The target was a bacterial tRNA-specific adenosine deaminase.

Target sequence: MRMQLAISLSRLNIKYGTGGPFGAAVFDMDSHALISTGVNLVVANNCSMAHAEMVAISRAQQQLGSFDLGASGLPRLELISSCEPCAMCFGALAWSGIRHLVCGAFAEDARAIGFDEGPRHPAWIEEMLRRNITVKTGICRDEARDVLSEYHRSNGVIYNARQG

Starting binder sequence: NMFEDYKEVLLEFLEKEGFENAEEFLDELFSDFSKVMKRRAKRSGSSSKFTLEEQDILQKLIRIVVNYVLKGNSDADALLEIARKALESQ

Predicted starting complex, target first:
Amino acid sequence: MRMQLAISLSRLNIKYGTGGPFGAAVFDMDSHALISTGVNLVVANNCSMAHAEMVAISRAQQQLGSFDLGASGLPRLELISSCEPCAMCFGALAWSGIRHLVCGAFAEDARAIGFDEGPRHPAWIEEMLRRNITVKTGICRDEARDVLSEYHRSNGVIYNARQG
Amino acid sequence: NMFEDYKEVLLEFLEKEGFENAEEFLDELFSDFSKVMKRRAKRSGSSSKFTLEEQDILQKLIRIVVNYVLKGNSDADALLEIARKALESQ
Repeated sequence: MRMQLAISLSRLNIKYGTGGPFGAAVFDMDSHALISTGVNLVVANNCSMAHAEMVAISRAQQQLGSFDLGASGLPRLELISSCEPCAMCFGALAWSGIRHLVCGAFAEDARAIGFDEGPRHPAWIEEMLRRNITVKTGICRDEARDVLSEYHRSNGVIYNARQG
Repeated sequence: NMFEDYKEVLLEFLEKEGFENAEEFLDELFSDFSKVMKRRAKRSGSSSKFTLEEQDILQKLIRIVVNYVLKGNSDADALLEIARKALESQ
């Protein structure tokens, strides 16, 4: 259910030419309230960091008035992302205060259409757990992968980390 | 159009949450809201800027509607007023 929202946002983002095939949302894990949404806005906002996860986290932090979503007095928050995070978003999650990450497509699915996830730690899920962030992957993977394939067939622009 | 696509996203969500008469509810809400969007389109300086503004507004509307329904509310007129106030505060 929550993953379908993130995937739908990713699909509409490519349909209307506003960005890449990635969508995300932040939810309150206890009340189930939707705190924020995000899509890839790298080109639209001229911001290389504007990946869907970063946009959703930033909006949630602004909405709740805290740079730390794990701060005392805030509910436990989860990030729903249509695809596993790249190295940048993986790194950002450690500072975000997010307690749970749910991913749709695998990093391999994004790589298959030309996206480079960067120098992400090979045991990234274990690294997240060490920081008290639980991870669930492959949720609605086929639906999430379909958006990536659609973007590829439409010759969508690929924005990659620099190699080296 | 983006307006109809976002309405379909909300419809799917509300139906899976068990909200009765979700399509009729959303038809009423979006009929009134389409007038607001047309007025904002006339004020926009470019079509690409309006597309991004439209997306931003519609994602905020998703958050407002979803949270309203999750609290057990179903009054479309009350929700429209909540949404109008939220958008006017920008």

All structures and binding effects described here were predicted from computer-generated models, and none was measured.

## Round 1: N21G, T51R, V66I

N21G, T51R and V66I were assessed together, and the predicted verdict was a gain. In binder helix 3, T51 had only grazed target Y16 and T18, whereas the longer arginine hydrogen-bonded to the backbone of Y16. Further along that helix, isoleucine at 66 turned a glancing contact with target L34 into hydrophobic packing. Loop position 21 stayed clear of the target. Either new contact could have helped, and all three changes were carried forward in the current lead.

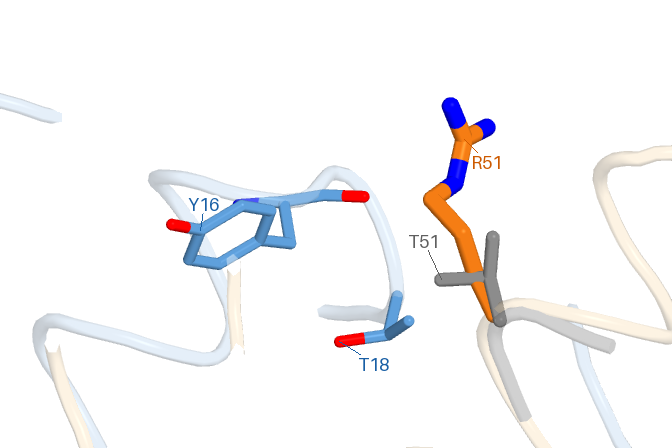
T51R is shown near target Y16 and T18, with the old side chain gray, the new one orange and target residues blue. In every panel, a dashed line is a polar contact in that particular model; the text counts only contacts that most of the models share.

## Round 2: N1W, R51N, Q55W

Once N1W, R51N and Q55W were in the sequence, predicted affinity was far lower. Binder positions 1 and 51 both lost their hydrogen bonds to target Y16. Q55, in helix 3, had hydrogen-bonded to target N13 and T18, but tryptophan lay instead against target G38, V39, L41, V55 and R59. The binder shifted, and its L52 left target T18 and A44. The bulky ring may have fitted only by displacing the helix. The current lead was kept.

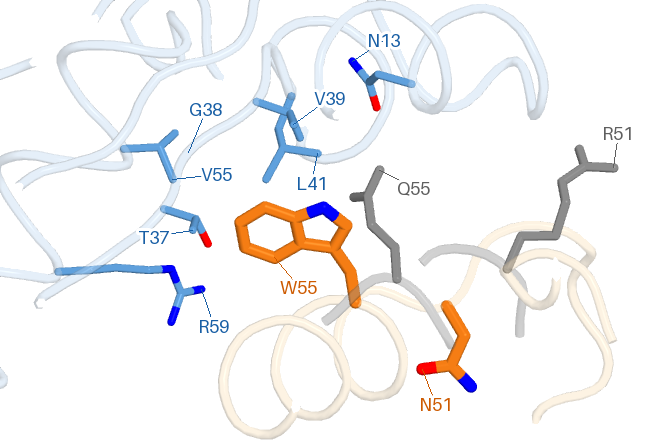
Q55W and R51N are shown with target N13, V39, L41 and R59.

## Round 3: V9L

V9L made no appreciable difference to predicted complex formation. In binder helix 1, valine had just brushed target L5 and S8, and the longer leucine settled against L5. Two leucines are a natural hydrophobic match, but this added contact was evidently too little on its own, and the change was not adopted.

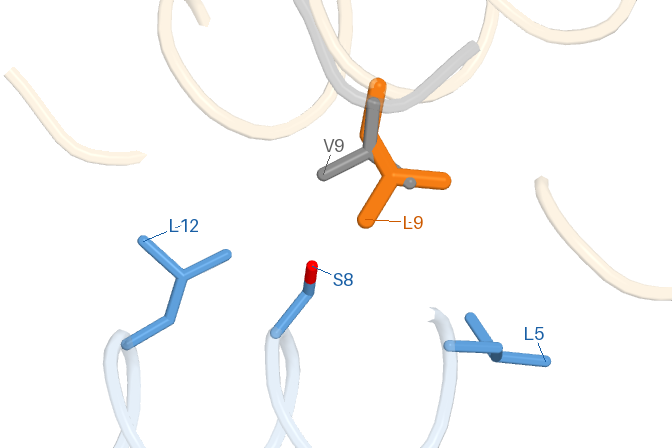
V9L is shown beside target L5, S8 and L12.

## Round 4: N1Y, R51Y, L70I

The variant with N1Y, R51Y and L70I was predicted to bind far worse. The new Y51 reached target A44, and I70, in helix 3, met target M1 and H32. However, binder positions 1, 2 and 51 all lost hydrogen bonds to target Y16, while binder L52 left target T18 and binder Q55 lost its bond to target N13. The new packing apparently could not make up for this disruption, so the current lead stood.

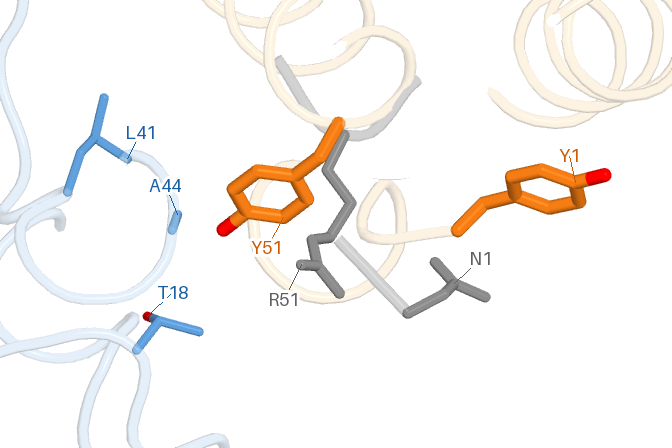
R51Y and N1Y are shown with target T18, L41 and A44, with the old binder laid onto the new pose.

## Round 5: Y6I

Y6I was expected to leave the binder far less able to bind. From binder helix 1, tyrosine had spanned L9 and L12 on a target helix, but isoleucine reached only L12. Binder Q59 also lost touch with target L9, though it gained packing against target T37. Since this was a lone change, it suggested that hydrophobicity was not enough at position 6 and that the ring's reach and breadth mattered. Tyrosine was retained.

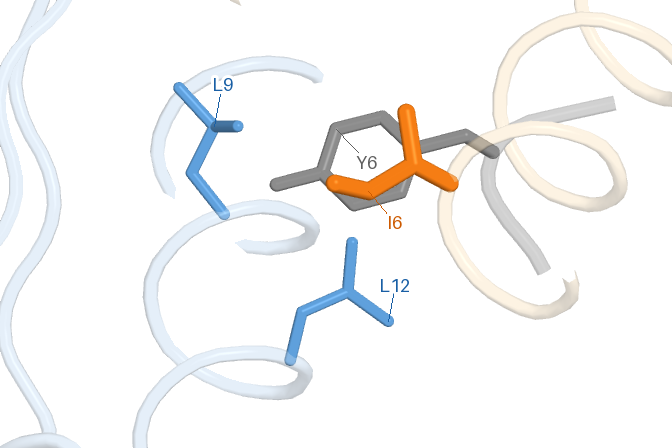
Y6I is shown against target L9 and L12.

## Round 6: R51H, L52W, I66L

For R51H, L52W and I66L, the computed verdict was a large loss. Histidine at binder position 51 rested against target Y16 without arginine's hydrogen bond. The new W52 still met target T18 and A44, and L66 still met target L34. Elsewhere, binder F13 gained contact with target Q4 and L5, but binder Y6 left target L9 and binder R63 left target L34. The altered side-chain shapes may have disturbed the fit of both helices. None of the changes was kept.

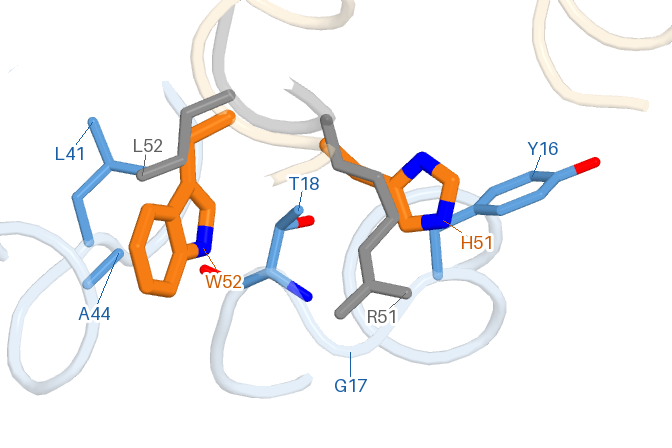
L52W and R51H are shown with target Y16, T18 and A44.

## Round 7: Q55L, R63L, D77E

With Q55L, R63L and D77E in place, modelled affinity fell steeply. Leucine at binder position 55 still touched target T18 but could not hydrogen-bond to it or to target N13. Binder Q59 also lost its packing with target L9 and its bond to target T37. Leucine at 63 widened its contact from target L34 to include I35 and S36, while position 77, in helix 4, stayed off the interface. The losses around the middle of helix 3 were a plausible cause, and the current lead was unchanged.

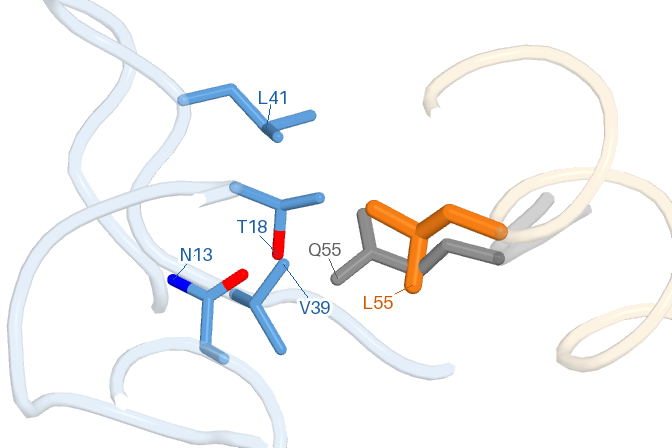
Q55L is shown among target N13, T18, V39 and L41.

## Round 8: M2S, R51L, L52Y

M2S, R51L and L52Y had little net effect on predicted association. All three binder positions lost steady contact with the target, and the binder moved. Its D5 gave up a salt bridge to target K15 and a hydrogen bond to target Y16. In exchange, binder N1 switched from target Y16 to N13, and binder V9 lay against target S8 and L9. The contacts did not readily explain why so much loss was tolerated. The variant was set aside.

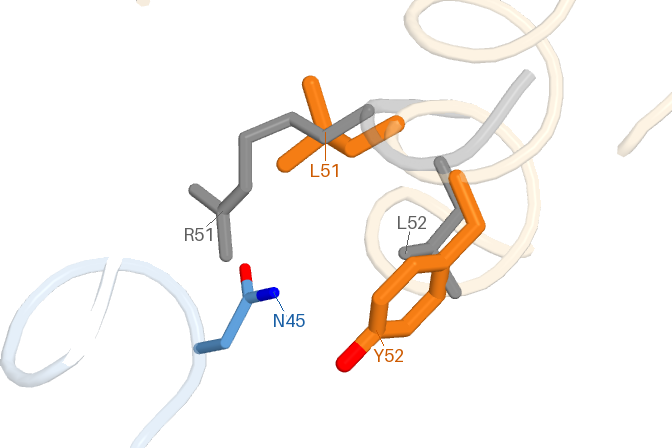
L52Y and R51L are shown with target N45, with the old binder laid onto the new pose.

## Round 9: N1S

The N1S variant bound about as well as the current lead in the prediction. Serine at the binder's N-terminus preserved the backbone hydrogen bond to target Y16, and binder R51 gained some packing against that residue. A main-chain bond needs no particular side chain, which may be why one small polar residue could stand in for another. The change was not taken up.

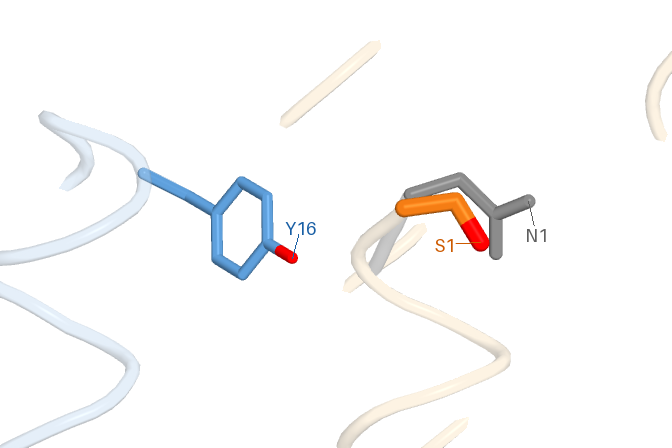
N1S is shown next to target Y16.

## Round 10: K16G, I62Q, L70D

K16G, I62Q and L70D were predicted to make the binder far less capable of binding. No reliable bound arrangement emerged, so the new contacts were unknown. Binder I62 had rested against target L5, a hydrophobic partner less suited to glutamine. Binder K16 had only skimmed target M1, and binder L70 had skimmed target H32 and A33. Glycine could also have weakened helix 1, and aspartate introduced a charge, so the cause remained open. The current lead was kept.

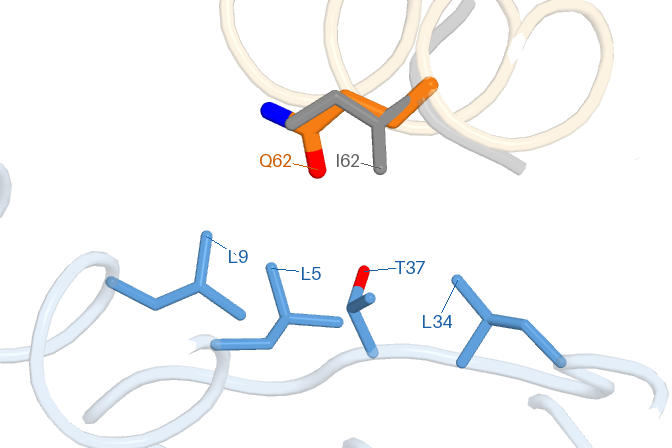
I62Q is shown with target L5, L9, L34 and T37, with the variant laid onto the earlier design's pose.

## Round 11: N1L, Q59K, L70Q

The predicted verdict on N1L, Q59K and L70Q was a heavy loss. Again the binder could not be placed with confidence. In the current lead, binder Q59 lay against target L9 and hydrogen-bonded to target T37 and R59. Lysine would have put a positive charge near that arginine, so repulsion was a possible cause, although the changes at either end of the interface might also have contributed. All three were discarded.

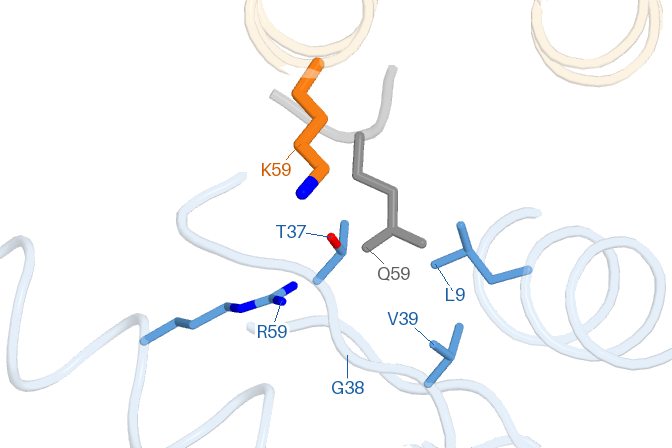
Q59K is shown with target L9, T37 and R59.

## Round 12: N1S, V9L, R63I

Once N1S, V9L and R63I were introduced, predicted affinity was higher. Binder S1 kept the backbone bond to target Y16, and binder L9 met target L5. In helix 3, isoleucine at 63 kept arginine's contact with target L34 and added S36, placing a compact nonpolar group beside a leucine. Binder R51 gained packing against target Y16, while binder Q55 lost its bond to target N13.

N1S and V9L had each been neutral alone, which pointed to R63I or to an effect of the combination. This variant became the current lead.

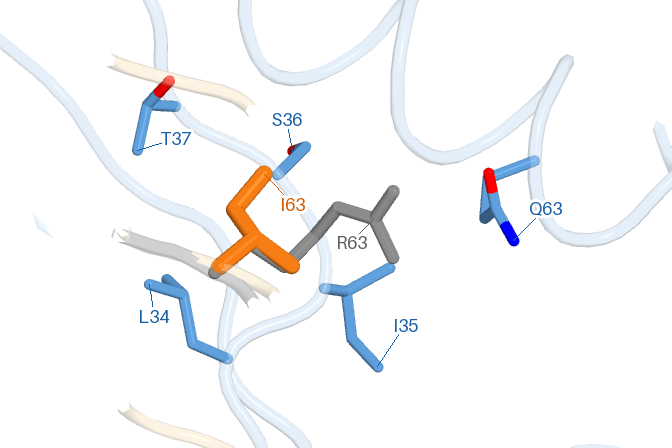
R63I is shown beside target L34, I35, S36 and T37.

## Round 13: R40K, S48Q, Q55F

R40K, S48Q and Q55F sharply impaired predicted complex formation. Binder position 40, in helix 2, remained away from the target, and the new Q48 only grazed target G17. Phenylalanine at 55 exchanged the hydrogen bond to target T18 for contacts with target L9, L12, N13, Y16 and V39. Binder S1 and D5 lost their hold on target Y16, suggesting that the ring had intruded where helix 1 normally sat. The current lead stood.

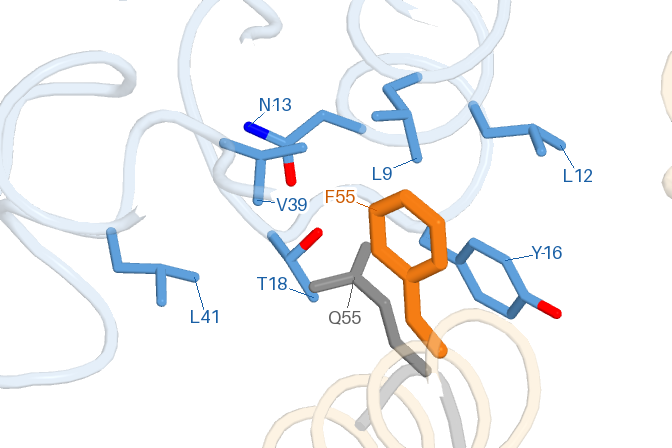
Q55F is shown among target L9, L12, N13, Y16, T18 and V39.

## Round 14: Q55F

The variant with Q55F alone was computed to bind far worse. This time the ring left target T18 for V39. Binder L9 moved from target L5 to S8, binder Y6 lost target L9, and binder R51 lost its packing against target Y16. Phenylalanine was thus sufficient for a large predicted loss, probably because a rigid ring at this position unseated other contacts. Glutamine stayed.

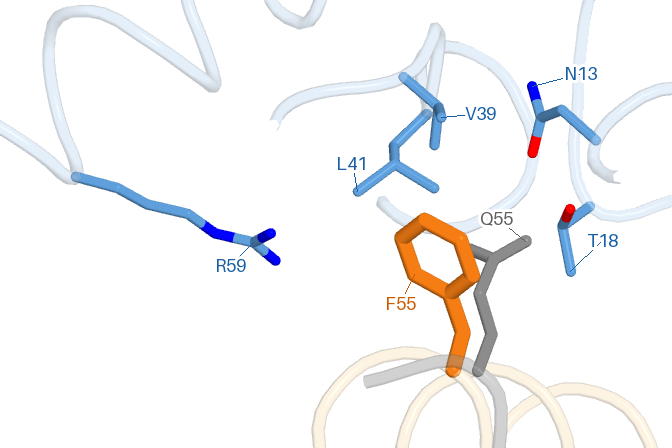
Q55F is shown with target N13, T18, V39, L41 and R59.

## Round 15: K7R, S34K, Q55M

K7R, S34K and Q55M were expected to leave the binder about as able to bind as before. Binder positions 7 and 34 had no lasting target contact in either form. Methionine at 55 gave up the hydrogen bond to target T18 but lay against both T18 and V39. That bond therefore seemed replaceable. Methionine shares glutamine's slender, flexible shape, unlike the branched or aromatic residues tried here. With no predicted gain, the changes were not adopted.

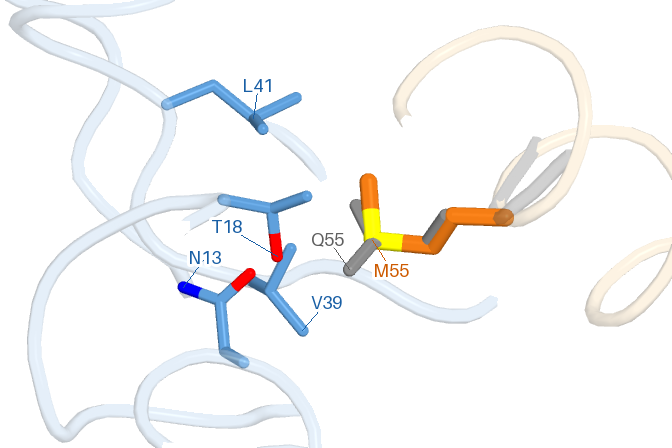
Q55M is shown near target N13, T18, V39 and L41.

## Round 16: M2Y, D5F, N67M

M2Y, D5F and N67M drew a predicted verdict of a loss. Binder D5 had formed a salt bridge with target K15 and a hydrogen bond with target Y16. Phenylalanine could make neither and instead met target L9, L12, N13, Y16 and V39. The binder shifted, taking position 2 from target Y16 to T18 and L41, and pulling binder Y6 off target L9 and L12. In helix 3, M67 still touched target A33 and L34 but lacked asparagine's bond to the L34 backbone. Binder E8 formed a substitute salt bridge with target K15, apparently too little compensation, and the current lead was kept.

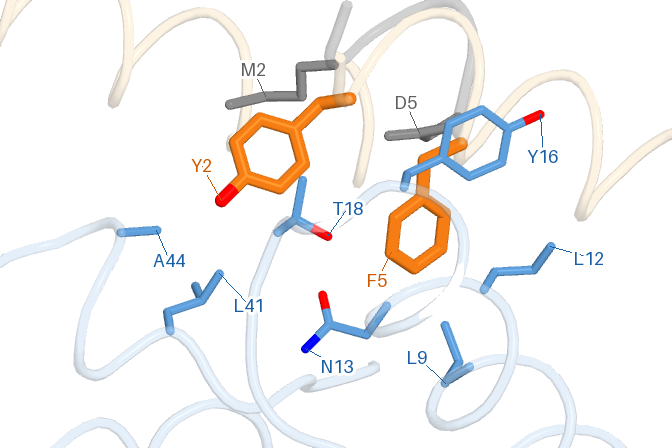
D5F and M2Y are shown with target L9, L12, Y16, T18 and L41, with the old binder laid onto the new pose.

## Round 17: L70V

With L70V in the sequence, predicted affinity rose. In binder helix 3, leucine had made only fleeting contact with H32 and A33 in a target loop, whereas valine sat against H32. The shorter side chain probably fitted this edge of the interface more closely. The change was carried forward.

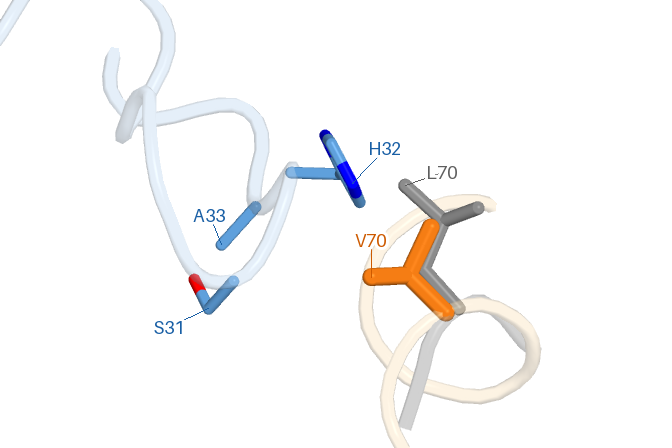
L70V is shown beside target S31, H32 and A33.

## The resulting design

The best design overall came from round 17 and carried N1S, V9L, N21G, T51R, R63I, V66I and L70V. It was predicted to bind far better than the starting binder, and its interface was modelled with confidence.

Final binder sequence: SMFEDYKELLLEFLEKEGFEGAEEFLDELFSDFSKVMKRRAKRSGSSSKFRLEEQDILQKLIIIVINYVVKGNSDADALLEIARKALESQ

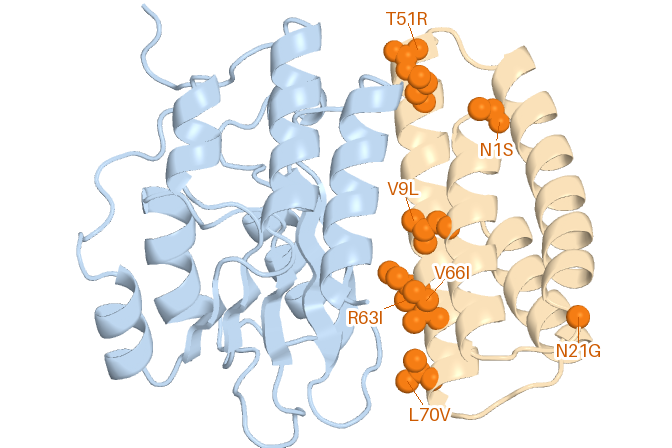
The whole final complex is shown with the target pale blue, the binder pale orange and the side chains that differ from the start as orange spheres.

## What the predictions favored

Binder helices 1 and 3 carried the interface. In helix 1, the predictions favored the broad ring of Y6 across target L9 and L12, with L9 and F13 of the binder meeting target L5 and M1, respectively. A small polar residue at position 1, together with M2, D5 and R51, gathered around target Y16, and binder D5 also paired with target K15. Round 8 suggested that this network was not indispensable.

In the middle of helix 3, the favored arrangement put L52 against target T18 and A44, a slender glutamine or methionine at 55, D56 opposite target R59, and Q59 between target L9 and T37. Further along, the predictions favored compact aliphatic residues, with I63 and I66 against target L34 and V70 against target H32, while binder N67 bonded to the backbone of target L34.

The clearest changes to avoid were isoleucine at binder position 6 and phenylalanine at 55, each a large predicted loss alone. Other bulky or branched residues at 55, aromatics at 1 or 5, lysine at 59 and polar residues at 62 or 70 were suspect only as parts of combinations. Overall, the predictions favored modest refinements of fit over large rings that gained contacts at the expense of existing ones.